# Nanobody design against a DUF3297 family protein

The target is a DUF3297 family protein from Betaproteobacteria bacterium.

Target sequence: MTEPTEKPALPDHLSADPRSPHHHPAIFEHDIGIRLNDKERNDVEEYCISEGWVKVPVGNSRDRKGNPLTIKLKGKVEAYYR

Starting nanobody, numbered sequentially along the chain: QVQLVESGGGLVQAGGSLRLSCAVSGRTSFLLNYGWFRQAPGKEREFVATINGLRGTTLYADSVKGRFTISRDTAKNMVFLQMNSLKIEDTALYYCAVAYPVGDEYLPRPEVFKYWGQGTQVTVSS

Backbone model:
Amino acid sequence: MTEPTEKPALPDHLSADPRSPHHHPAIFEHDIGIRLNDKERNDVEEYCISEGWVKVPVGNSRDRKGNPLTIKLKGKVEAYYR
Amino acid sequence: QVQLVESGGGLVQAGGSLRLSCAVSGRTSFLLNYGWFRQAPGKEREFVATINGLRGTTLYADSVKGRFTISRDTAKNMVFLQMNSLKIEDTALYYCAVAYPVGDEYLPRPEVFKYWGQGTQVTVSS
């Protein structure tokens, strides 16, 4: 990235959870696209490119304590700025 | 680019109920945080309710606790505000808004919300 963008390089591992060590506020000032197996996602909580997964909620499912259930979907992960 | 379209407003008698809907469109890959805010004539925009897209944690203004419920349908990319036991004081233009990921303690603050709808009018009569 040269001119006129000021976007940080997208990391291998990124989480939308502000409490996560993989959360990077400067990155979330921008619109980020995620593809899993060449298919756009719209429900990503977290990704890891090198390990090949995205973390997503399981529909409206919740555990016994009422917390949203999440799962890791394995595959080819691509991240890019929109 | 995220766009928000509110619906469900209208005229309702005090003590009645309304359900507001917010259709969220555009492409975002990460889960967002959602909020409802309102603005009565001559007043500042005030926080009503938020839902954290990641954990589903909800926050409510004290003036609406126990009467209003925020919810979302992840599959349909929609956010709702169920308003029960409406009061004349609830009369306002109601806005849906989205914020990029932030901590729950920031979600009542309108300045962290990046995209806003045009608003839907709720008028409560006696």

All structures and binding outcomes here are computed predictions, and none comes from an experiment.

Trial 1. It seems that T28S and G56R, when placed in the starting design, are favorable to predicted binding. In the binder's CDR2, G56 only grazes target R62 and P68. Arginine reaches much further, hydrogen bonding to the backbone of target G59 and S61 and resting against N60 and P68. In CDR1, T28 has only glancing contacts, while the smaller S28 hydrogen bonds to the backbone of target I32. Binder S29 gains a backbone bond to I32 too, and binder R27 and N77 gain bonds to target N42. Either edit could be responsible, and both are carried forward as the running best.

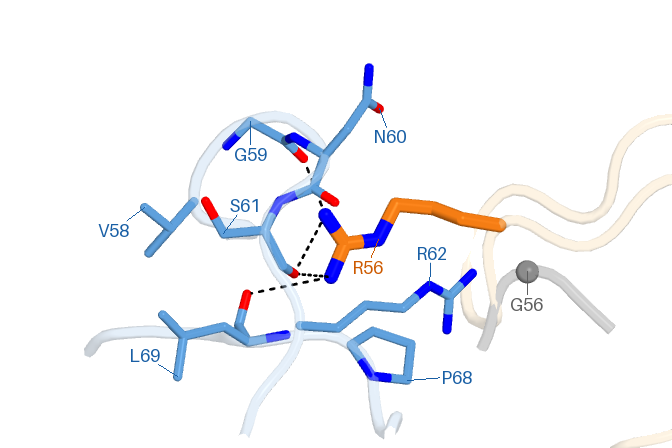
G56R is shown beside target G59, N60, S61, R62 and P68, with the old side chain gray, the new one orange and the target's residues blue. Only one of the repeated predictions is pictured each time, with dashes for its possible hydrogen bonds; a bond that most other predictions lack is treated as absent in the text.

Trial 2. Once S28T, R56G and Y106L are in the sequence, predicted affinity is lower. The variant has no reliable modelled pose, so its contacts cannot be read. The first two edits undo trial 1, removing the serine that bonds to target I32 and the arginine that holds the target's G59 to S61 stretch. Binder Y106, in CDR3, has no stable contact to lose, which makes the reversions the likelier cause. The running best is unchanged.

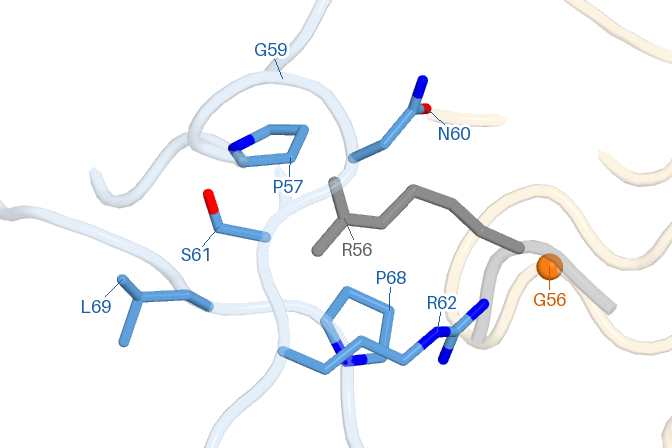
R56G is shown with target G59, N60, S61, R62 and P68.

Trial 3. Introducing S28Y and F30S into the binder greatly lowers its predicted affinity for the target. No trustworthy pose emerges. In the running best, binder F30 sits in a largely hydrophobic pocket formed by target L14, A16, F28, I32, I34, V44, E45 and Y47. A small, polar serine would leave most of that space empty, a plausible reason for the loss. Tyrosine also puts a bulky ring where binder S28 bonds to the backbone of target I32, so the two effects cannot be separated. Neither edit is kept.

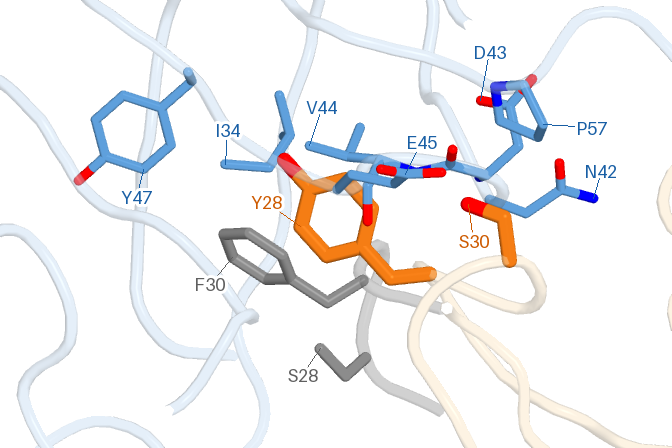
F30S and S28Y are shown near target I34, N42, D43, V44, E45 and Y47, with the variant laid onto the earlier design's pose.

Trial 4. If we introduce S29E, R56D and V102P, what the prediction shows is much looser binding. The variant cannot be placed on the target with confidence. Binder S29 normally nestles against target G33 and I34, pairs its backbone with I32, D43 and V44, and hydrogen bonds to R82 and the backbone of I34 and R41. Glutamate is probably too large for so enclosed a site. Aspartate at binder position 56 lacks arginine's reach and cannot donate its hydrogen bonds, while proline may constrain CDR3 where V102 only brushes target P18. All three edits are dropped.

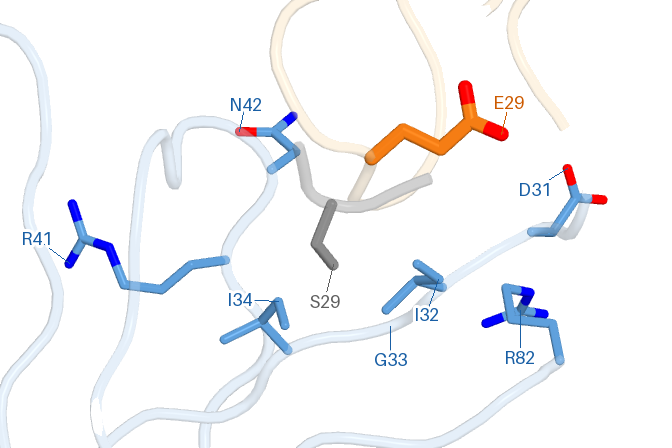
S29E is shown among target I32, G33, I34, R41, N42 and R82.

Trial 5. Under L54V and Y100R, predicted binding to the target is better. In CDR3, binder Y100 lies against target F28 and E29. Arginine preserves both contacts and adds a salt bridge with E29, so its positive charge appears to suit this acidic part of the surface. In CDR2, the shorter V54 retains leucine's contacts with target D17 and E45 and also meets A16, suggesting a closer fit. Binder L31 gains packing against target V44. The benefit cannot be assigned to one edit, and both join the running best.

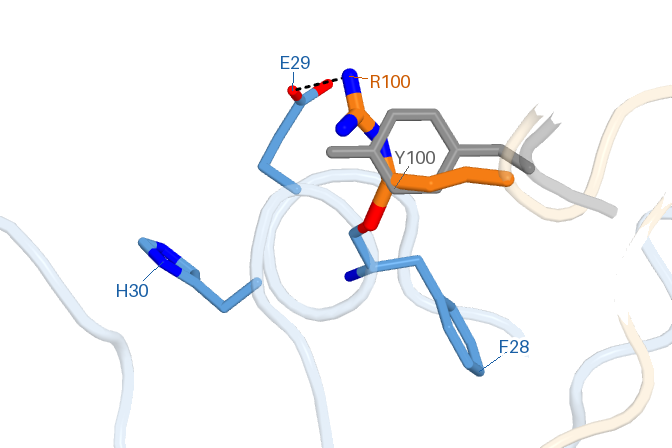
Y100R is shown with target F28, E29 and H30.

Trial 6. It seems that R27Y and P101E, when placed in the running best, are strongly unfavorable to predicted binding. Binder P101 covers target A16 and F28, two of the residues that also surround binder F30. Glutamate gives up that nonpolar contact and only skims target H23 and P25. In CDR1, R27 lies against target R82 and bonds to it through its own backbone, whereas Y27 has just faint contact with D31 and R82. Both positions lose their hold, and both may contribute. The edits are discarded.

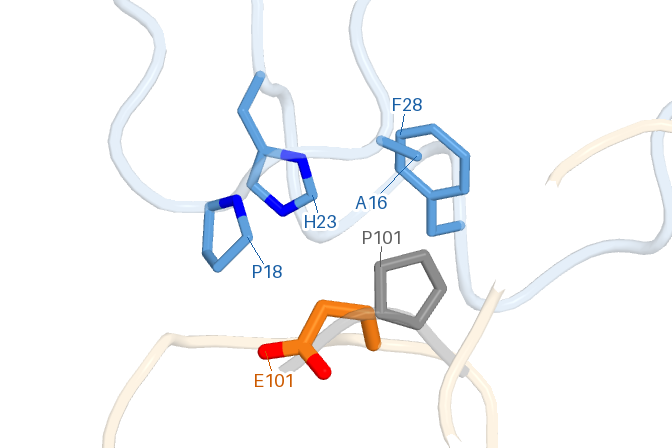
P101E is shown with target A16, P18, H23 and F28.

Trial 7. Once R27E, V54F and R100H are in the sequence, predicted affinity is much lower. Binder H100 still lies on target F28 and E29 and hydrogen bonds to D31 and the F28 backbone, but histidine is mostly neutral and the salt bridge with E29 disappears. Binder F54 touches target D17 and E45 without meeting A16. Binder E27 keeps the backbone bond to target R82, yet forms no salt bridge despite the opposite charge. Binder L31 and R56 also lose packing on target V44 and N60, respectively. These losses may add up, and the running best stands.

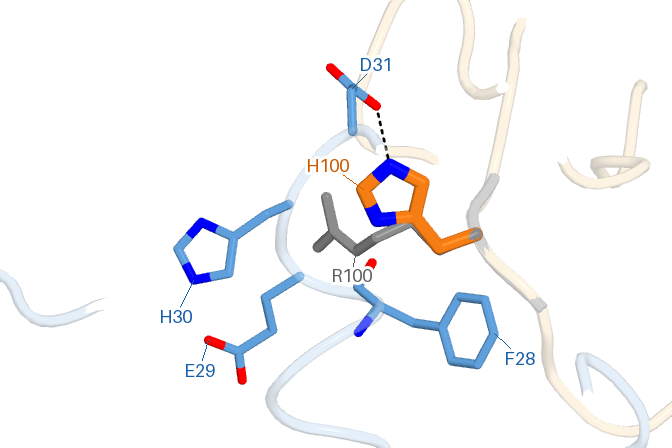
R100H is shown with target F28, E29, H30 and D31.

Trial 8. Introducing N52S, G103D and Y106L into the binder raises its predicted affinity for the target. In CDR3, G103 only grazes target P18, while aspartate forms a salt bridge with the neighboring R19. This is the only new contact and a reasonable candidate for the gain, though it is not tested alone here. Binder positions 52 and 106 have no lasting target contact before or after. Y106L also appears in trial 2, so its presence here supports the view that the reversions cause that loss. All three edits are carried forward.

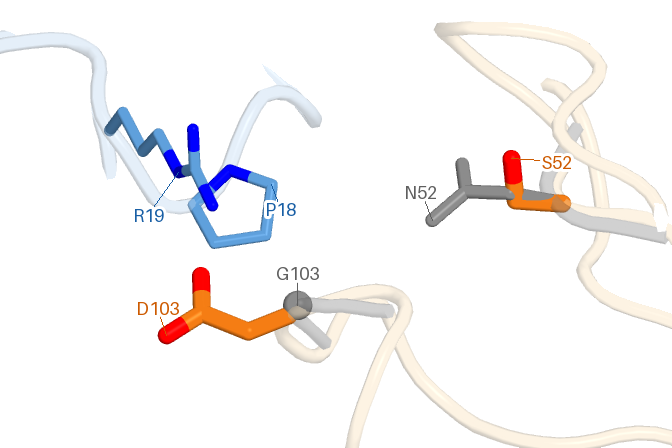
G103D and N52S are shown with target P18 and R19.

Trial 9. If we introduce R27Q and V54K, what we expect to see is looser binding. Lysine at binder position 54 lies against target D17 and E45 but forms no salt bridge with either, and like phenylalanine it misses A16. Fit may therefore matter more than charge at this spot. Binder Q27 keeps the backbone bond to target R82 but loses arginine's packing there. Elsewhere, binder S28 and S29 gain hydrogen bonds, while L31, R55 and R56 each lose a contact. Neither edit is retained.

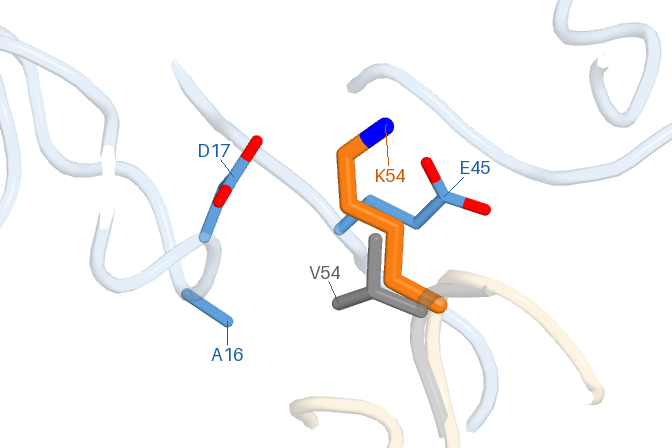
V54K is shown with target A16, D17 and E45.

Trial 10. Under T58P, D104E and P108Y, modelled binding to the target is better. The contacts do not explain this result. Binder positions 58 in CDR2 and 108 in CDR3 make no consistent target contact in either form, and E104 merely brushes target P18. Binder R100 gains packing on target H30, but R27, S29 and T74 each lose a backbone hydrogen bond. Adding one proline and removing another could alter the shape or flexibility of the loops, though that is conjecture. All three edits enter the running best.

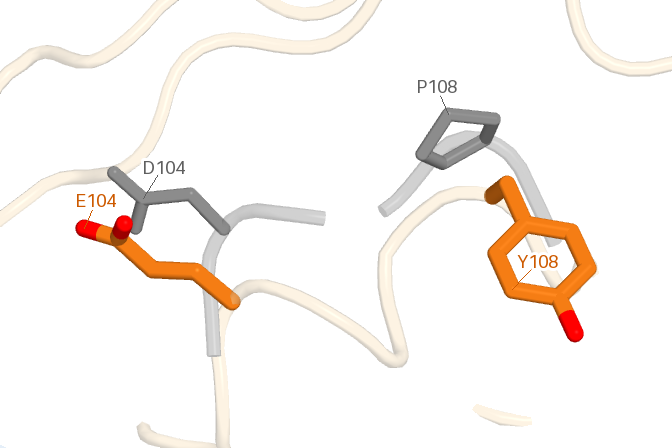
D104E and P108Y are shown, with no target residue near enough to be drawn.

Trial 11. It seems that R55N and D103G, when placed in the running best, are unfavorable to predicted binding. In CDR2, binder R55 forms a salt bridge with target D17, lies against R19 despite their shared charge, and bonds through its backbone to R62. Asparagine replaces all this with a hydrogen bond to R19. Binder D103 no longer shows its salt bridge in the running best and, like glycine, only skims target P18. Losing the D17 pairing is thus the more evident explanation, although position 103 may contribute. Both edits are left behind.

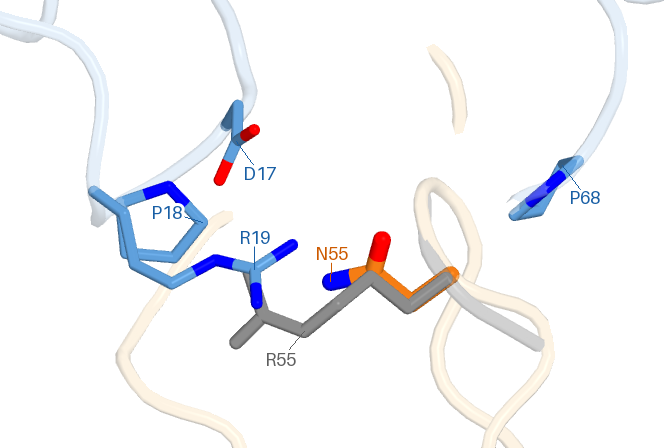
R55N is shown with target D17, P18, R19 and P68.

Trial 12. Once R27E and P101F are in the sequence, computed affinity is much lower. Binder F101 touches target P25 and F28 but leaves A16. Nearby, binder R100 loses its contact with target H30 and its bond to the E29 backbone, and binder Y115 loses its bond to target D31. The large ring may be displacing CDR3, and together with trial 6 this suggests that compact proline fits best. Binder E27 trades packing on target R82 for a backbone bond, again without a salt bridge. Both proline replacements come with an edit at position 27, so neither is isolated. The running best remains.

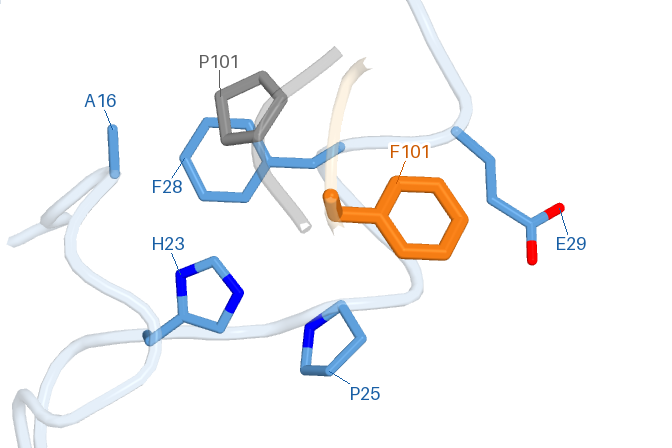
P101F is shown with target A16, H23, P25, F28 and E29.

Trial 13. Introducing R27H and L31F into the binder sharply lowers its predicted affinity for the target. In CDR1, binder L31 fits against target D43, V44, E45 and P57. Phenylalanine preserves the backbone bond to V44 but packs only on D43 and P57, so a flat ring seems a poorer match than branched leucine. Binder H27 lies against target N42 instead of R82. Binder R100 also swaps its salt bridge from target D31 to E29 and leaves H30. Neither edit is adopted.

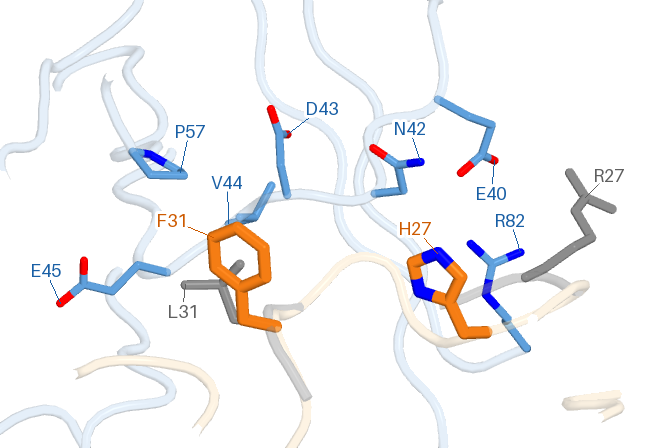
L31F and R27H are shown with target N42, D43, V44, E45, P57 and R82.

Trial 14. If we introduce S29V, R100Y and V102S, what the prediction shows is far looser binding. Binder V29 loses serine's whole hydrogen bond network and only grazes target N42. Valine is branched and has no hydroxyl, so it probably cannot settle into the same site. Its neighbors suffer too: binder F30 loses target I32 and Y47, and binder L31 loses its backbone bond to target V44. Binder Y100 rests on target F28 and E29 without arginine's salt bridge to D31, while position 102 remains in faint contact with target P18. The disruption of CDR1 looks like the main cause, and the edits are dropped.

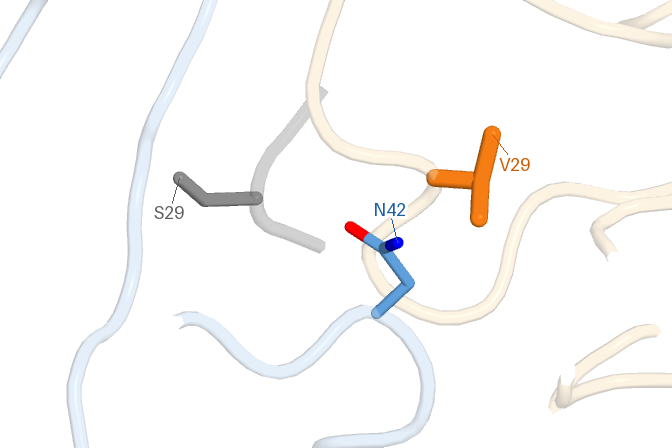
S29V is shown near target N42, with the old binder laid onto the new pose.

Trial 15. Under S28F, R55E and R100H, predicted binding to the target is worse. Reversing the charge at binder position 55 creates a salt bridge with target R19, but puts glutamate near the acidic D17 that arginine pairs with. Binder H100 hydrogen bonds to target D31 and the F28 backbone, yet loses the D31 salt bridge and the contacts with E29 and H30. The phenylalanine at binder position 28 lies against target N42, where serine has little contact at this stage. The new contacts apparently do not make up for the two arginines, and the running best is kept.

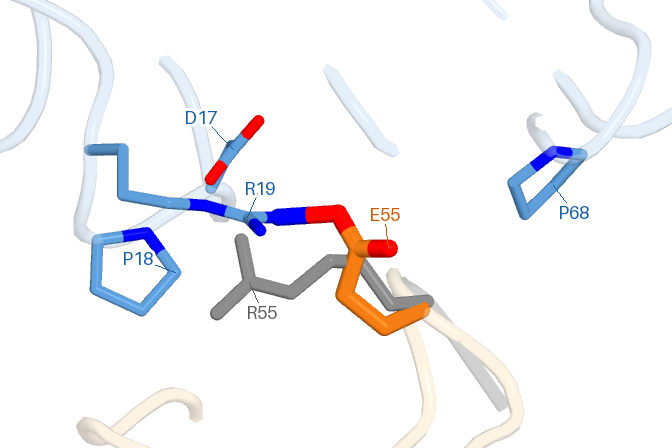
R55E is shown with target D17, P18, R19 and P68.

Trial 16. It seems that L31N, V54Y and D103Y, when placed in the running best, are highly unfavorable to predicted binding. Binder N31 keeps the backbone bond to target V44 but packs only against D43, losing most of leucine's coverage. Binder Y54 misses target A16 and extends to P68, while binder R56 loses its packing on P68 and N60 and its bond to the S61 backbone. The tyrosine may be crowding the arginine out. Binder Y103 gains contact with target P18 and R19, which evidently does not compensate. None of the edits is kept.

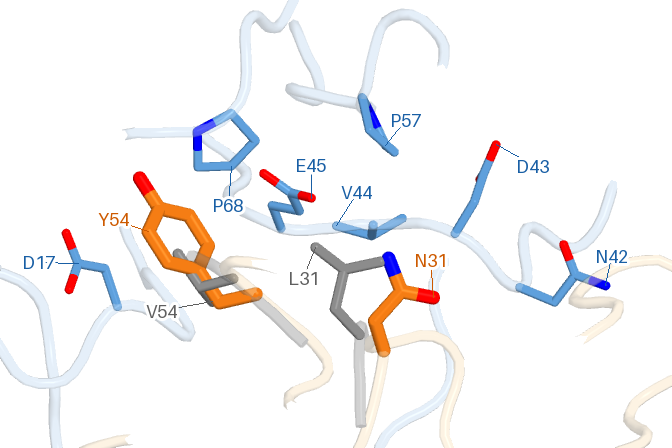
L31N and V54Y are shown with target D17, D43, V44, E45, P57 and P68.

The overall best is the design from trial 10, carrying T28S, N52S, L54V, G56R, T58P, Y100R, G103D, D104E, Y106L and P108Y. It is predicted to bind far better than the starting design, and its interface is modelled with confidence.

Final sequence: QVQLVESGGGLVQAGGSLRLSCAVSGRSSFLLNYGWFRQAPGKEREFVATISGVRRTPLYADSVKGRFTISRDTAKNMVFLQMNSLKIEDTALYYCAVARPVDEELLYRPEVFKYWGQGTQVTVSS

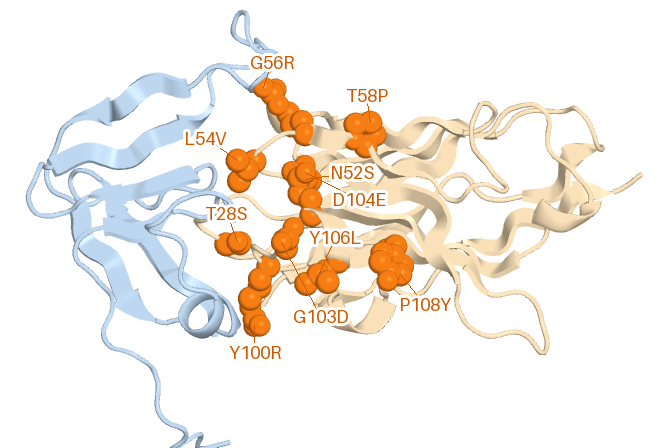
The whole final complex is shown with the target pale blue, the binder pale orange and the side chains that differ from the start as orange spheres.

The predictions favor a binder anchored by three consecutive CDR1 residues. Position 29 suits a small serine that can hydrogen bond while its backbone pairs with target D43 and V44. Position 30 suits phenylalanine, filling the hydrophobic pocket around target F28, I32, I34 and Y47. Position 31 suits leucine, covering target D43 to E45 and P57.

Around that anchor, the predictions favor compact nonpolar residues at binder positions 54 and 101, where valine and proline both meet target A16. They favor arginine at binder position 55 for target D17, at 56 for the backbone of target G59 and S61, and at 100 for the acidic patch of target E29 and D31. Binder Y115 adds a hydrogen bond to D31. Binder R27 also appears worth keeping despite the like charge of target R82, since every variant that replaces it fares worse.

The changes to avoid, on these predictions, are a larger side chain at binder position 29, a small polar one at 30, a ring or a polar group at 31, bulk or charge at 54 and 101, and loss of the arginines. Every trial combines edits, so these preferences are inferences about individual positions.